# Minibinder substitutions against a Serinicoccus leucine rich repeat variant

The target was a leucine rich repeat variant from Serinicoccus, possibly a single domain of that protein.

Target sequence: MSCVTFLTDEQRRRLHLAALDGTPVSTFRSPEVTGSTLRRLRALAQDPRPGIRASAAAHRHAPADLLHTLADDEDTRVRVALARNAWAGPDLLDRLAGDAAAAVRQWVAVHPAAPAQARKRLAQDEDPQVRAVLAMVTSSR

Starting minibinder sequence: SEEEEEEDLEEFAMRLKLIAFDYLDDFKANDGSEASLKNGKKAMRALLPNFLLDKGISASSPLGKRATKIKNRVIAEFVRKIRRA

The predicted pose of the binder on its target:
């Protein structure tokens, strides 16, 4: 059974939120960020293992300056984690829409916070899968 | 590949641990609220379905079984830390 690659924006958002914050019904009580959390995230972002850096890139409270630094990460796993981060801002997503890796651009295309300018560029993306996933999410509206 | 699977599990484990750290801090900040324990477990449990979906595997697959074991281990450690705090 192959994984369904086309989901609605709501289905993807619910899956992402559930993975990071728990169940949708009671998820609104997320912990507030602490100084120790920020220090931890900055340390993990320097770890030699890309999976560890990716976990920092995925964190709800990762500060914007850290995320923009991680957008330069050599490992595509880290940059994909940024594009999948539910709390990624539009400036970061606009930057990632130009990423060399099609996998990164595909995730930006389905991200609900992707700005209109980024979506316009992605509609003309050289990769047909990027264009296909963008068309899927825009048609579900 | 085996190397990609290990990296996937490493990331998954660290994401679970980060949730655990966040809710341990929440527990301390809210004078030992039982809600922090409940919500932390709930948040960590929610990561497994997303991991399985992302990898296109079932929970019964070898990788799915390893991910489940990791989740259970991190949750158990979280519960122990809460009960000692």

All structures and binding effects here were computed rather than measured, and they may be mistaken.

## Helix 1 and the target's R29, S55 and R77

Trial 1, N30->W, was disfavored by the calculation. N30, on the binder's first helix, had made no consistent contact with the target, whereas the tryptophan lay against target R29. Aromatic rings often pair well with arginine, so this added contact did not explain the setback.

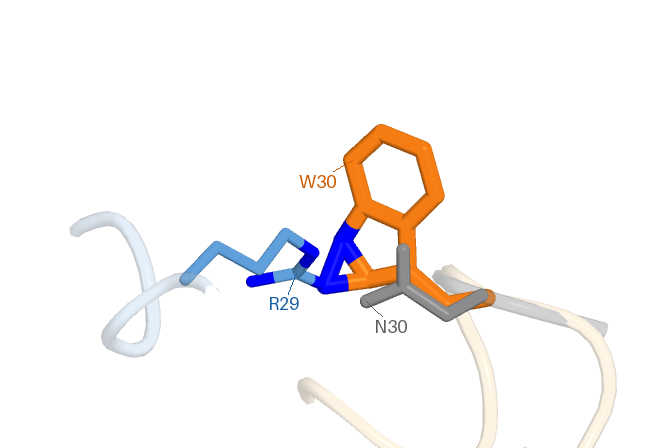
N30->W beside target R29, with the old binder laid onto the new pose, the old side chain in gray, the new one in orange and the target in blue. These views use one predicted model apiece and draw its polar contacts as dashes; only those that persist from model to model count as bonds in the text.

In trial 2, R15->Q made the binder much less likely to bind, by the model. R15 of helix 1 had rested against target S55 and A58, and with the shorter, neutral glutamine no reliable binding mode emerged. Arginine's reach or charge may have mattered, although it had formed no salt bridge with the target.

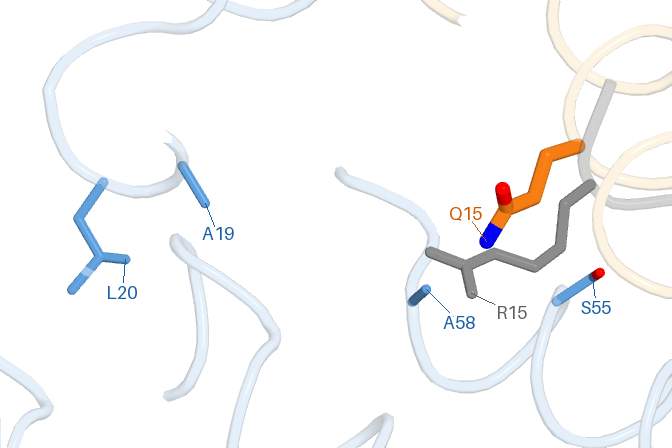
R15->Q with target A19, L20, S55 and A58.

The calculation disfavored E11->Y in trial 3. E11, one turn earlier on the same helix, had packed against target G51 and A54 while forming a salt bridge with R77. Tyrosine kept that packing and extended it to S55 and A58, but the wider contact apparently could not replace the charge pair.

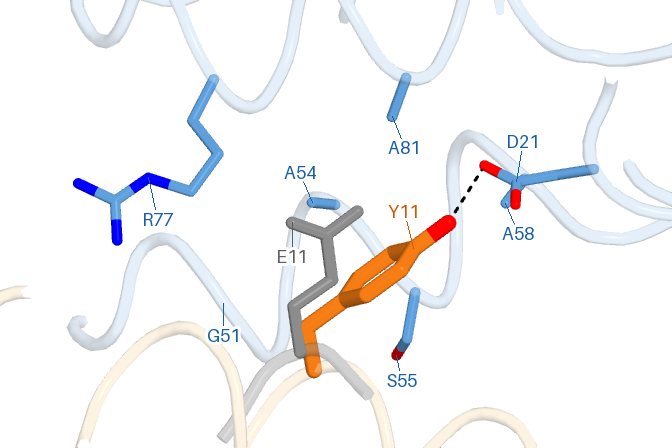
E11->Y with target G51, A54, S55, A58 and R77.

Trial 4, E11->R, was strongly disfavored, and the model could not place the binder with confidence. The substitution put a positive charge where glutamate had paired with target R77, probably turning attraction into repulsion.

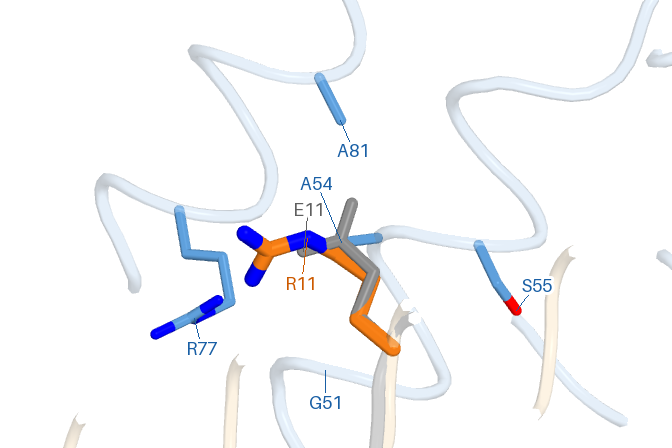
E11->R laid onto the earlier design's pose, with target G51, A54, S55 and R77.

With E11->F, trial 5 gave a design less likely to bind, by the model. Like tyrosine, phenylalanine covered target G51, A54, S55 and A58 but offered R77 no salt bridge. The binder also shifted, and its L53, on helix 2, came away from target L15.

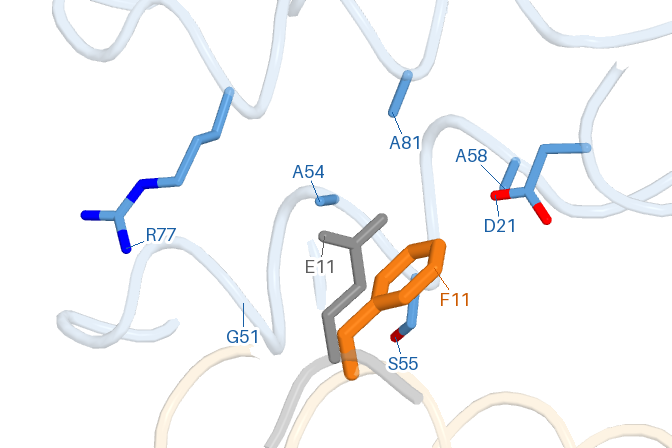
E11->F with target G51, A54, S55, A58 and R77.

E11->Q, in trial 6, was heavily disfavored by the calculation and left no dependable pose. Glutamine has nearly the size and shape of glutamate without the charge, which suggested that the charge itself was what suited this spot beside target R77.

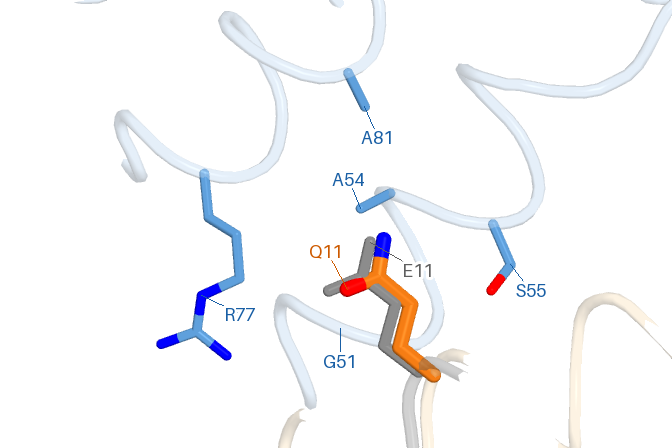
E11->Q with target G51, A54, S55 and R77.

## Helix 2

Trial 7, L47->A, left the design about as likely to bind as before, by the model. Neither leucine nor alanine at this helix 2 position touched the target consistently. The pose moved and binder L53 lost its contact with target L15, at no evident cost. The starting sequence remained the working design.

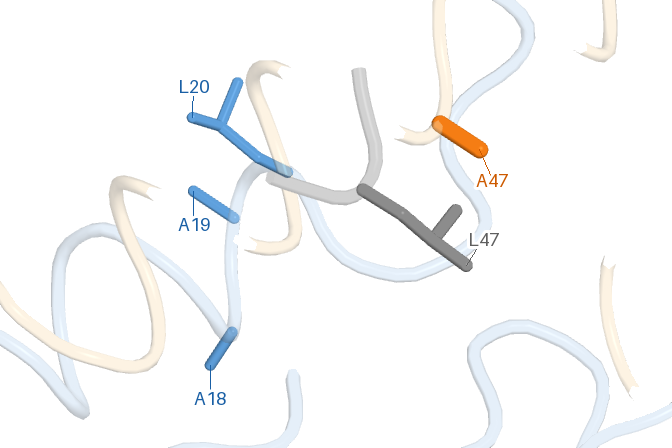
L47->A with target A18, A19 and L20.

## Helix 1 and the target's H59 and R49

In trial 8, D22->E was favored by the calculation. D22 of helix 1 had hydrogen-bonded to target H59. Glutamate kept that bond and also packed against T37, as the binder settled into a shifted pose. Its extra methylene probably let the same acidic group reach the histidine from a more comfortable position. The variant became the working design.

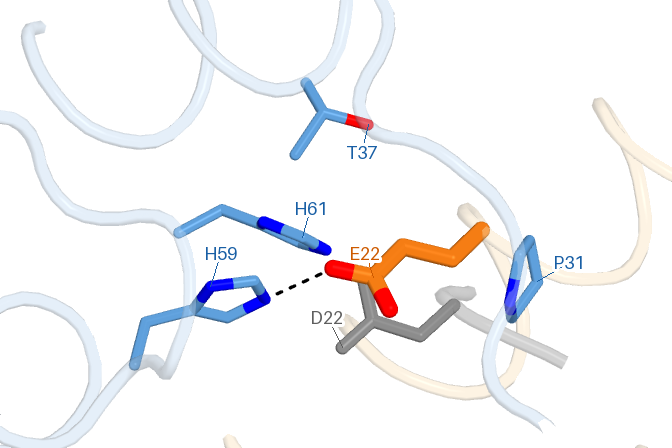
D22->E with target P31, T37, H59 and H61.

Trial 9 added E10->L and gave a binder more likely to bind, by the model. Binder E10 had formed a salt bridge with target R49 in the starting design, but in the working design it only grazed R49 and I52. Leucine packed against both, plausibly because a branched hydrocarbon suits isoleucine and the nonpolar stem of arginine.

Other contacts moved too. Binder E7 traded its salt bridge with target R77 for packing on P50 and a hydrogen bond to the G51 backbone. Binder D26 gained a salt bridge with target R29, while binder L53 left target L15. The working design now carried D22->E + E10->L.

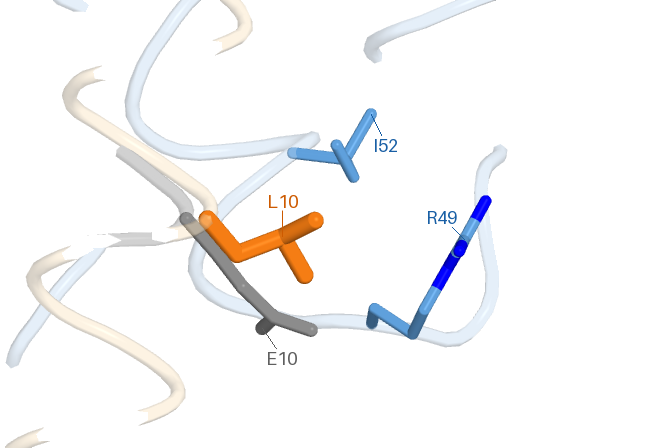
E10->L with target R49 and I52.

## Helix 1 along the target's R40 to R77 surface

E11->Y, repeated on this background in trial 10, was strongly disfavored. The glutamate had been packing on target G51, A54 and S55 and pairing with R77. Tyrosine added A58 but gave up the salt bridge, and R77 also lost its salt bridge with binder D8 and its hydrogen bond to the backbone of binder E4. This wider disruption around R77 may explain why the penalty was larger than in trial 3.

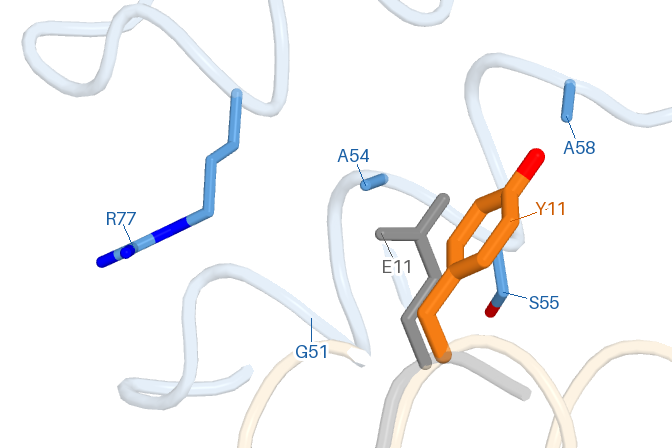
E11->Y with target G51, A54, S55, A58 and R77.

Trial 11 revisited E11->F, which made the design far less likely to bind, by the model. Phenylalanine had still allowed a defined complex on the starting sequence, but here the binder's placement became uncertain. Again, a ring seemed unable to stand in for the acid facing target R77.

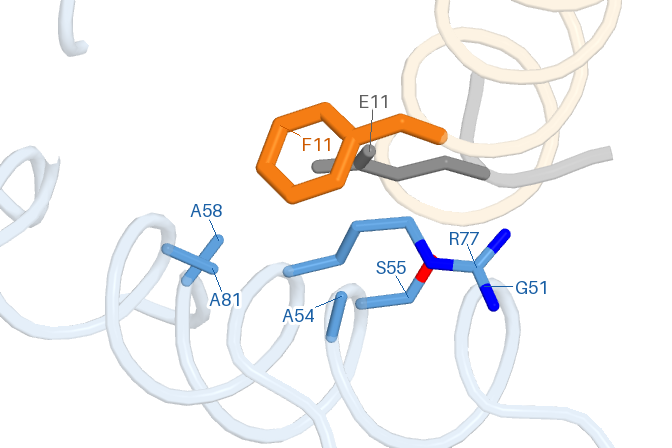
E11->F with target G51, A54, S55, A58 and R77.

The calculation weighed heavily against L10->W in trial 12. Leucine had contacted both target R49 and I52, whereas tryptophan lay against R49 alone, and neighboring binder E11 lost its packing on target S55. The broad, rigid ring was probably too large to settle beside the isoleucine.

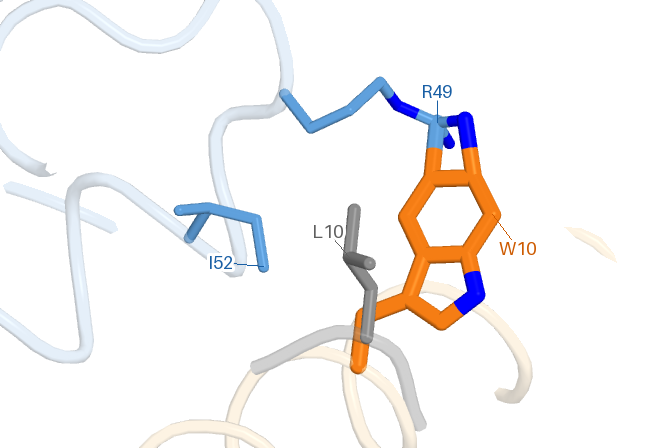
L10->W with target R49 and I52.

In trial 13, L18->F was sharply disfavored by the calculation. L18, in the middle of the binder's contact face, had nestled among target L41, L44, S55 and H59. With phenylalanine there was no trustworthy pose. Both side chains are hydrophobic, so size and shape were the likely problem in this partly nonpolar pocket.

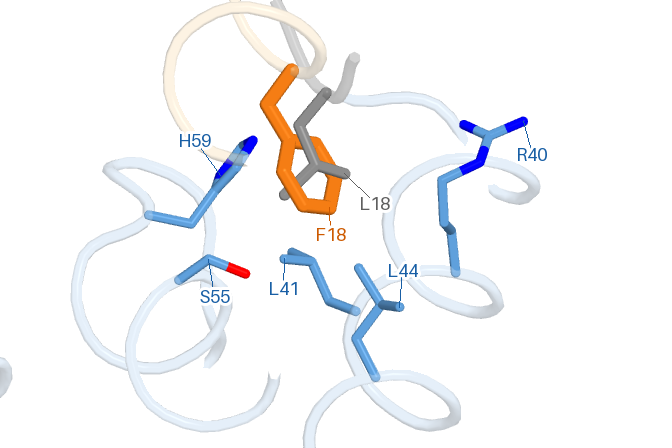
L18->F with target R40, L41, L44, S55 and H59.

Trial 14, L10->H, produced a design less likely to bind, by the model. Histidine only brushed target R49 and I52, where leucine had packed against them. Together with the glutamate and tryptophan results, this suggested that the site preferred a moderately sized aliphatic side chain to a polar or bulky one.

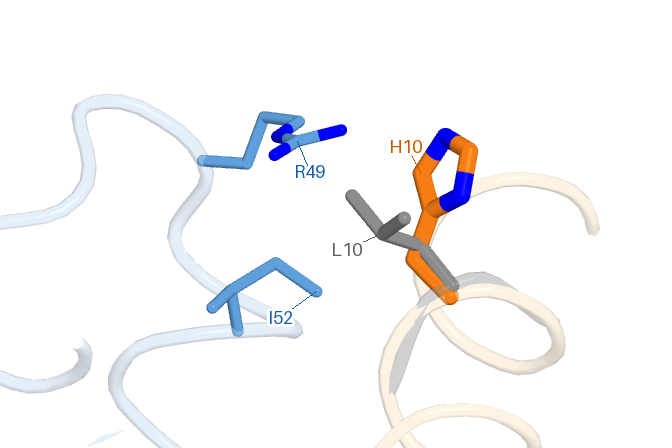
L10->H with target R49 and I52.

R15->H was strongly disfavored in trial 15. The arginine had rested on target S55, which histidine scarcely reached. Binder D26 lost its salt bridge with target R29, and the return of binder L53 to target L15 did not compensate. Histidine, like glutamine, is shorter than arginine and largely uncharged, so length or charge could account for both results. The modest contacts of R15 did not explain their size.

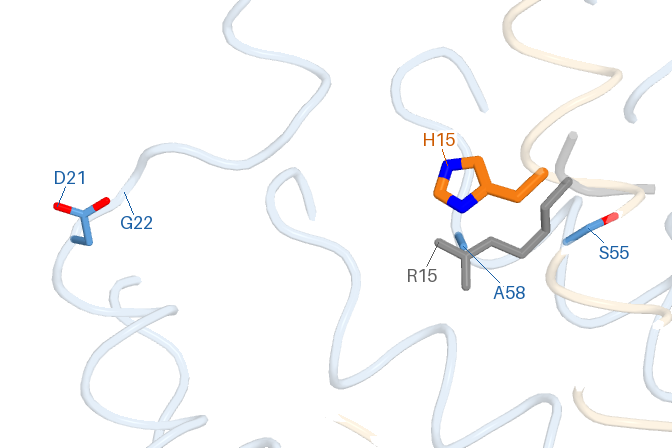
R15->H with target D21, G22, S55 and A58.

## The target's R29 loop and R77

With D26->R in trial 16, the binder became far less likely to bind, by the model, and no convincing complex was found. D26, toward the end of helix 1, had formed a salt bridge with target R29 and packed against P31. Arginine removed the acid and presumably set like charges against each other at this loop.

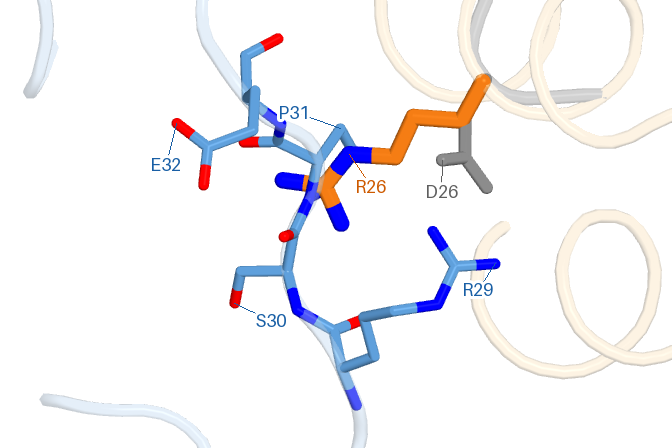
D26->R laid onto the earlier design's pose, with target R29, S30, P31 and E32.

Trial 17, E11->A, was heavily disfavored by the calculation, and the pose was again unresolved. A methyl group could neither pair with target R77 nor span G51, A54 and S55 as glutamate had. Crowding by large replacements was therefore unlikely to be the whole explanation at this position.

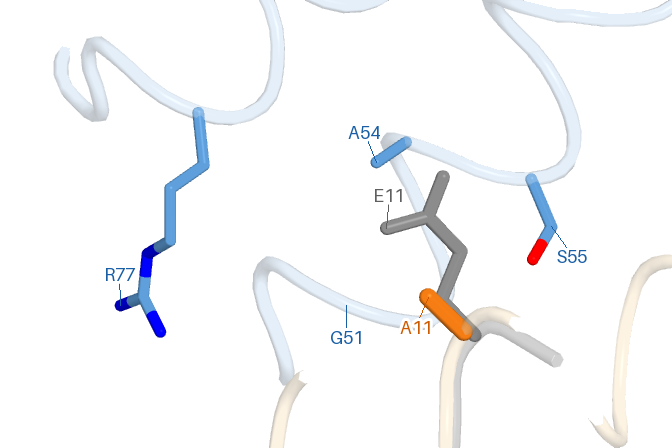
E11->A with target G51, A54, S55 and R77.

The calculation also strongly disfavored E11->S, in trial 18. Serine touched target G51 and hydrogen-bonded to its backbone, but the contacts with A54 and S55 and the salt bridge with R77 were gone. So was the bond between the backbone of binder E4 and target R77. Every replacement for E11 had removed its negative charge, the simplest explanation for their shared direction.

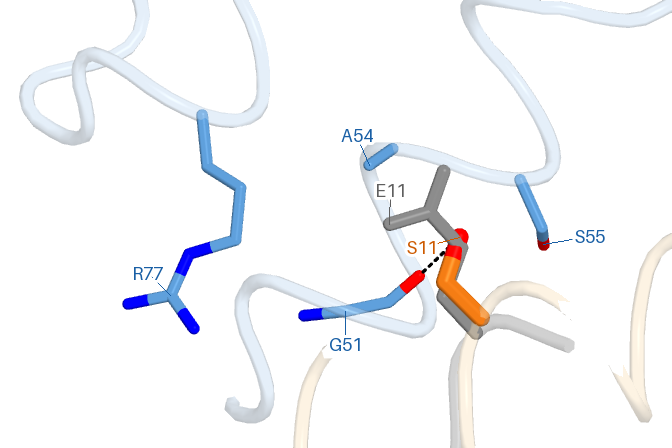
E11->S with target G51, A54, S55 and R77.

In trial 19, N30->E was neither clearly favored nor disfavored. The asparagine had only skimmed target R29, and glutamate made no lasting contact despite its complementary charge. Binder N39, on helix 2, lost its packing on target F28. The substitution was not carried forward.

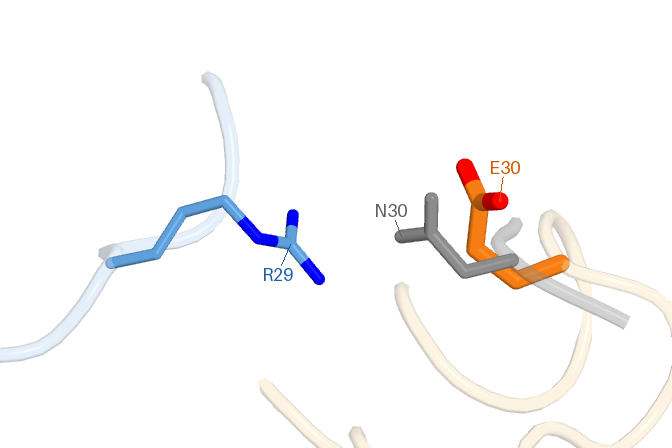
N30->E with target R29.

## The resulting interface

The best design overall was the one from trial 9, carrying D22->E + E10->L. By the model, it was much more likely to bind than the starting sequence, and its interface was predicted with confidence.

Final minibinder sequence: SEEEEEEDLLEFAMRLKLIAFEYLDDFKANDGSEASLKNGKKAMRALLPNFLLDKGISASSPLGKRATKIKNRVIAEFVRKIRRA

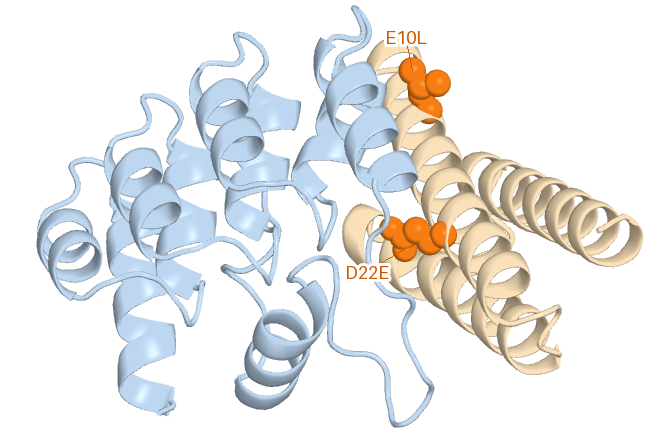
The whole final complex, with the target in pale blue, the binder in pale orange and the side chains that differ from the start as orange spheres.

## What the predictions favored against this target

The predictions favored a binder whose first helix combined fitted nonpolar packing with acids directed at the target's arginines and H59. At binder position 11 they favored glutamate, paired with target R77 and supported by binder D8. Aromatic, small, neutral polar and positive replacements all fared worse. At position 26 they favored keeping aspartate opposite target R29, and at position 22 they preferred glutamate to aspartate for reaching H59.

For packing, they favored leucine at binder position 10, against target R49 and I52, and at position 18, against L41 and L44. Arginine was preferred at position 15, beside target S55, although the reason remained unclear.

Other modelled contacts were never tested by substitution. On helix 1, M14 lay between target L44 and I52, F21 against R40 and Y23 against P31, while D25 hydrogen-bonded to T34. On helix 2, N39 and K42 touched target F28, D54 paired with R84, and K55 sat near the like-charged R77. The substitutions tried at binder positions 30 and 47 offered no gain.

The predictions argued against enlarging either contact leucine to an aromatic residue, shortening R15, or placing positive charge at positions 11 and 26. They also argued against trading the E11 salt bridge for a wider patch of contact.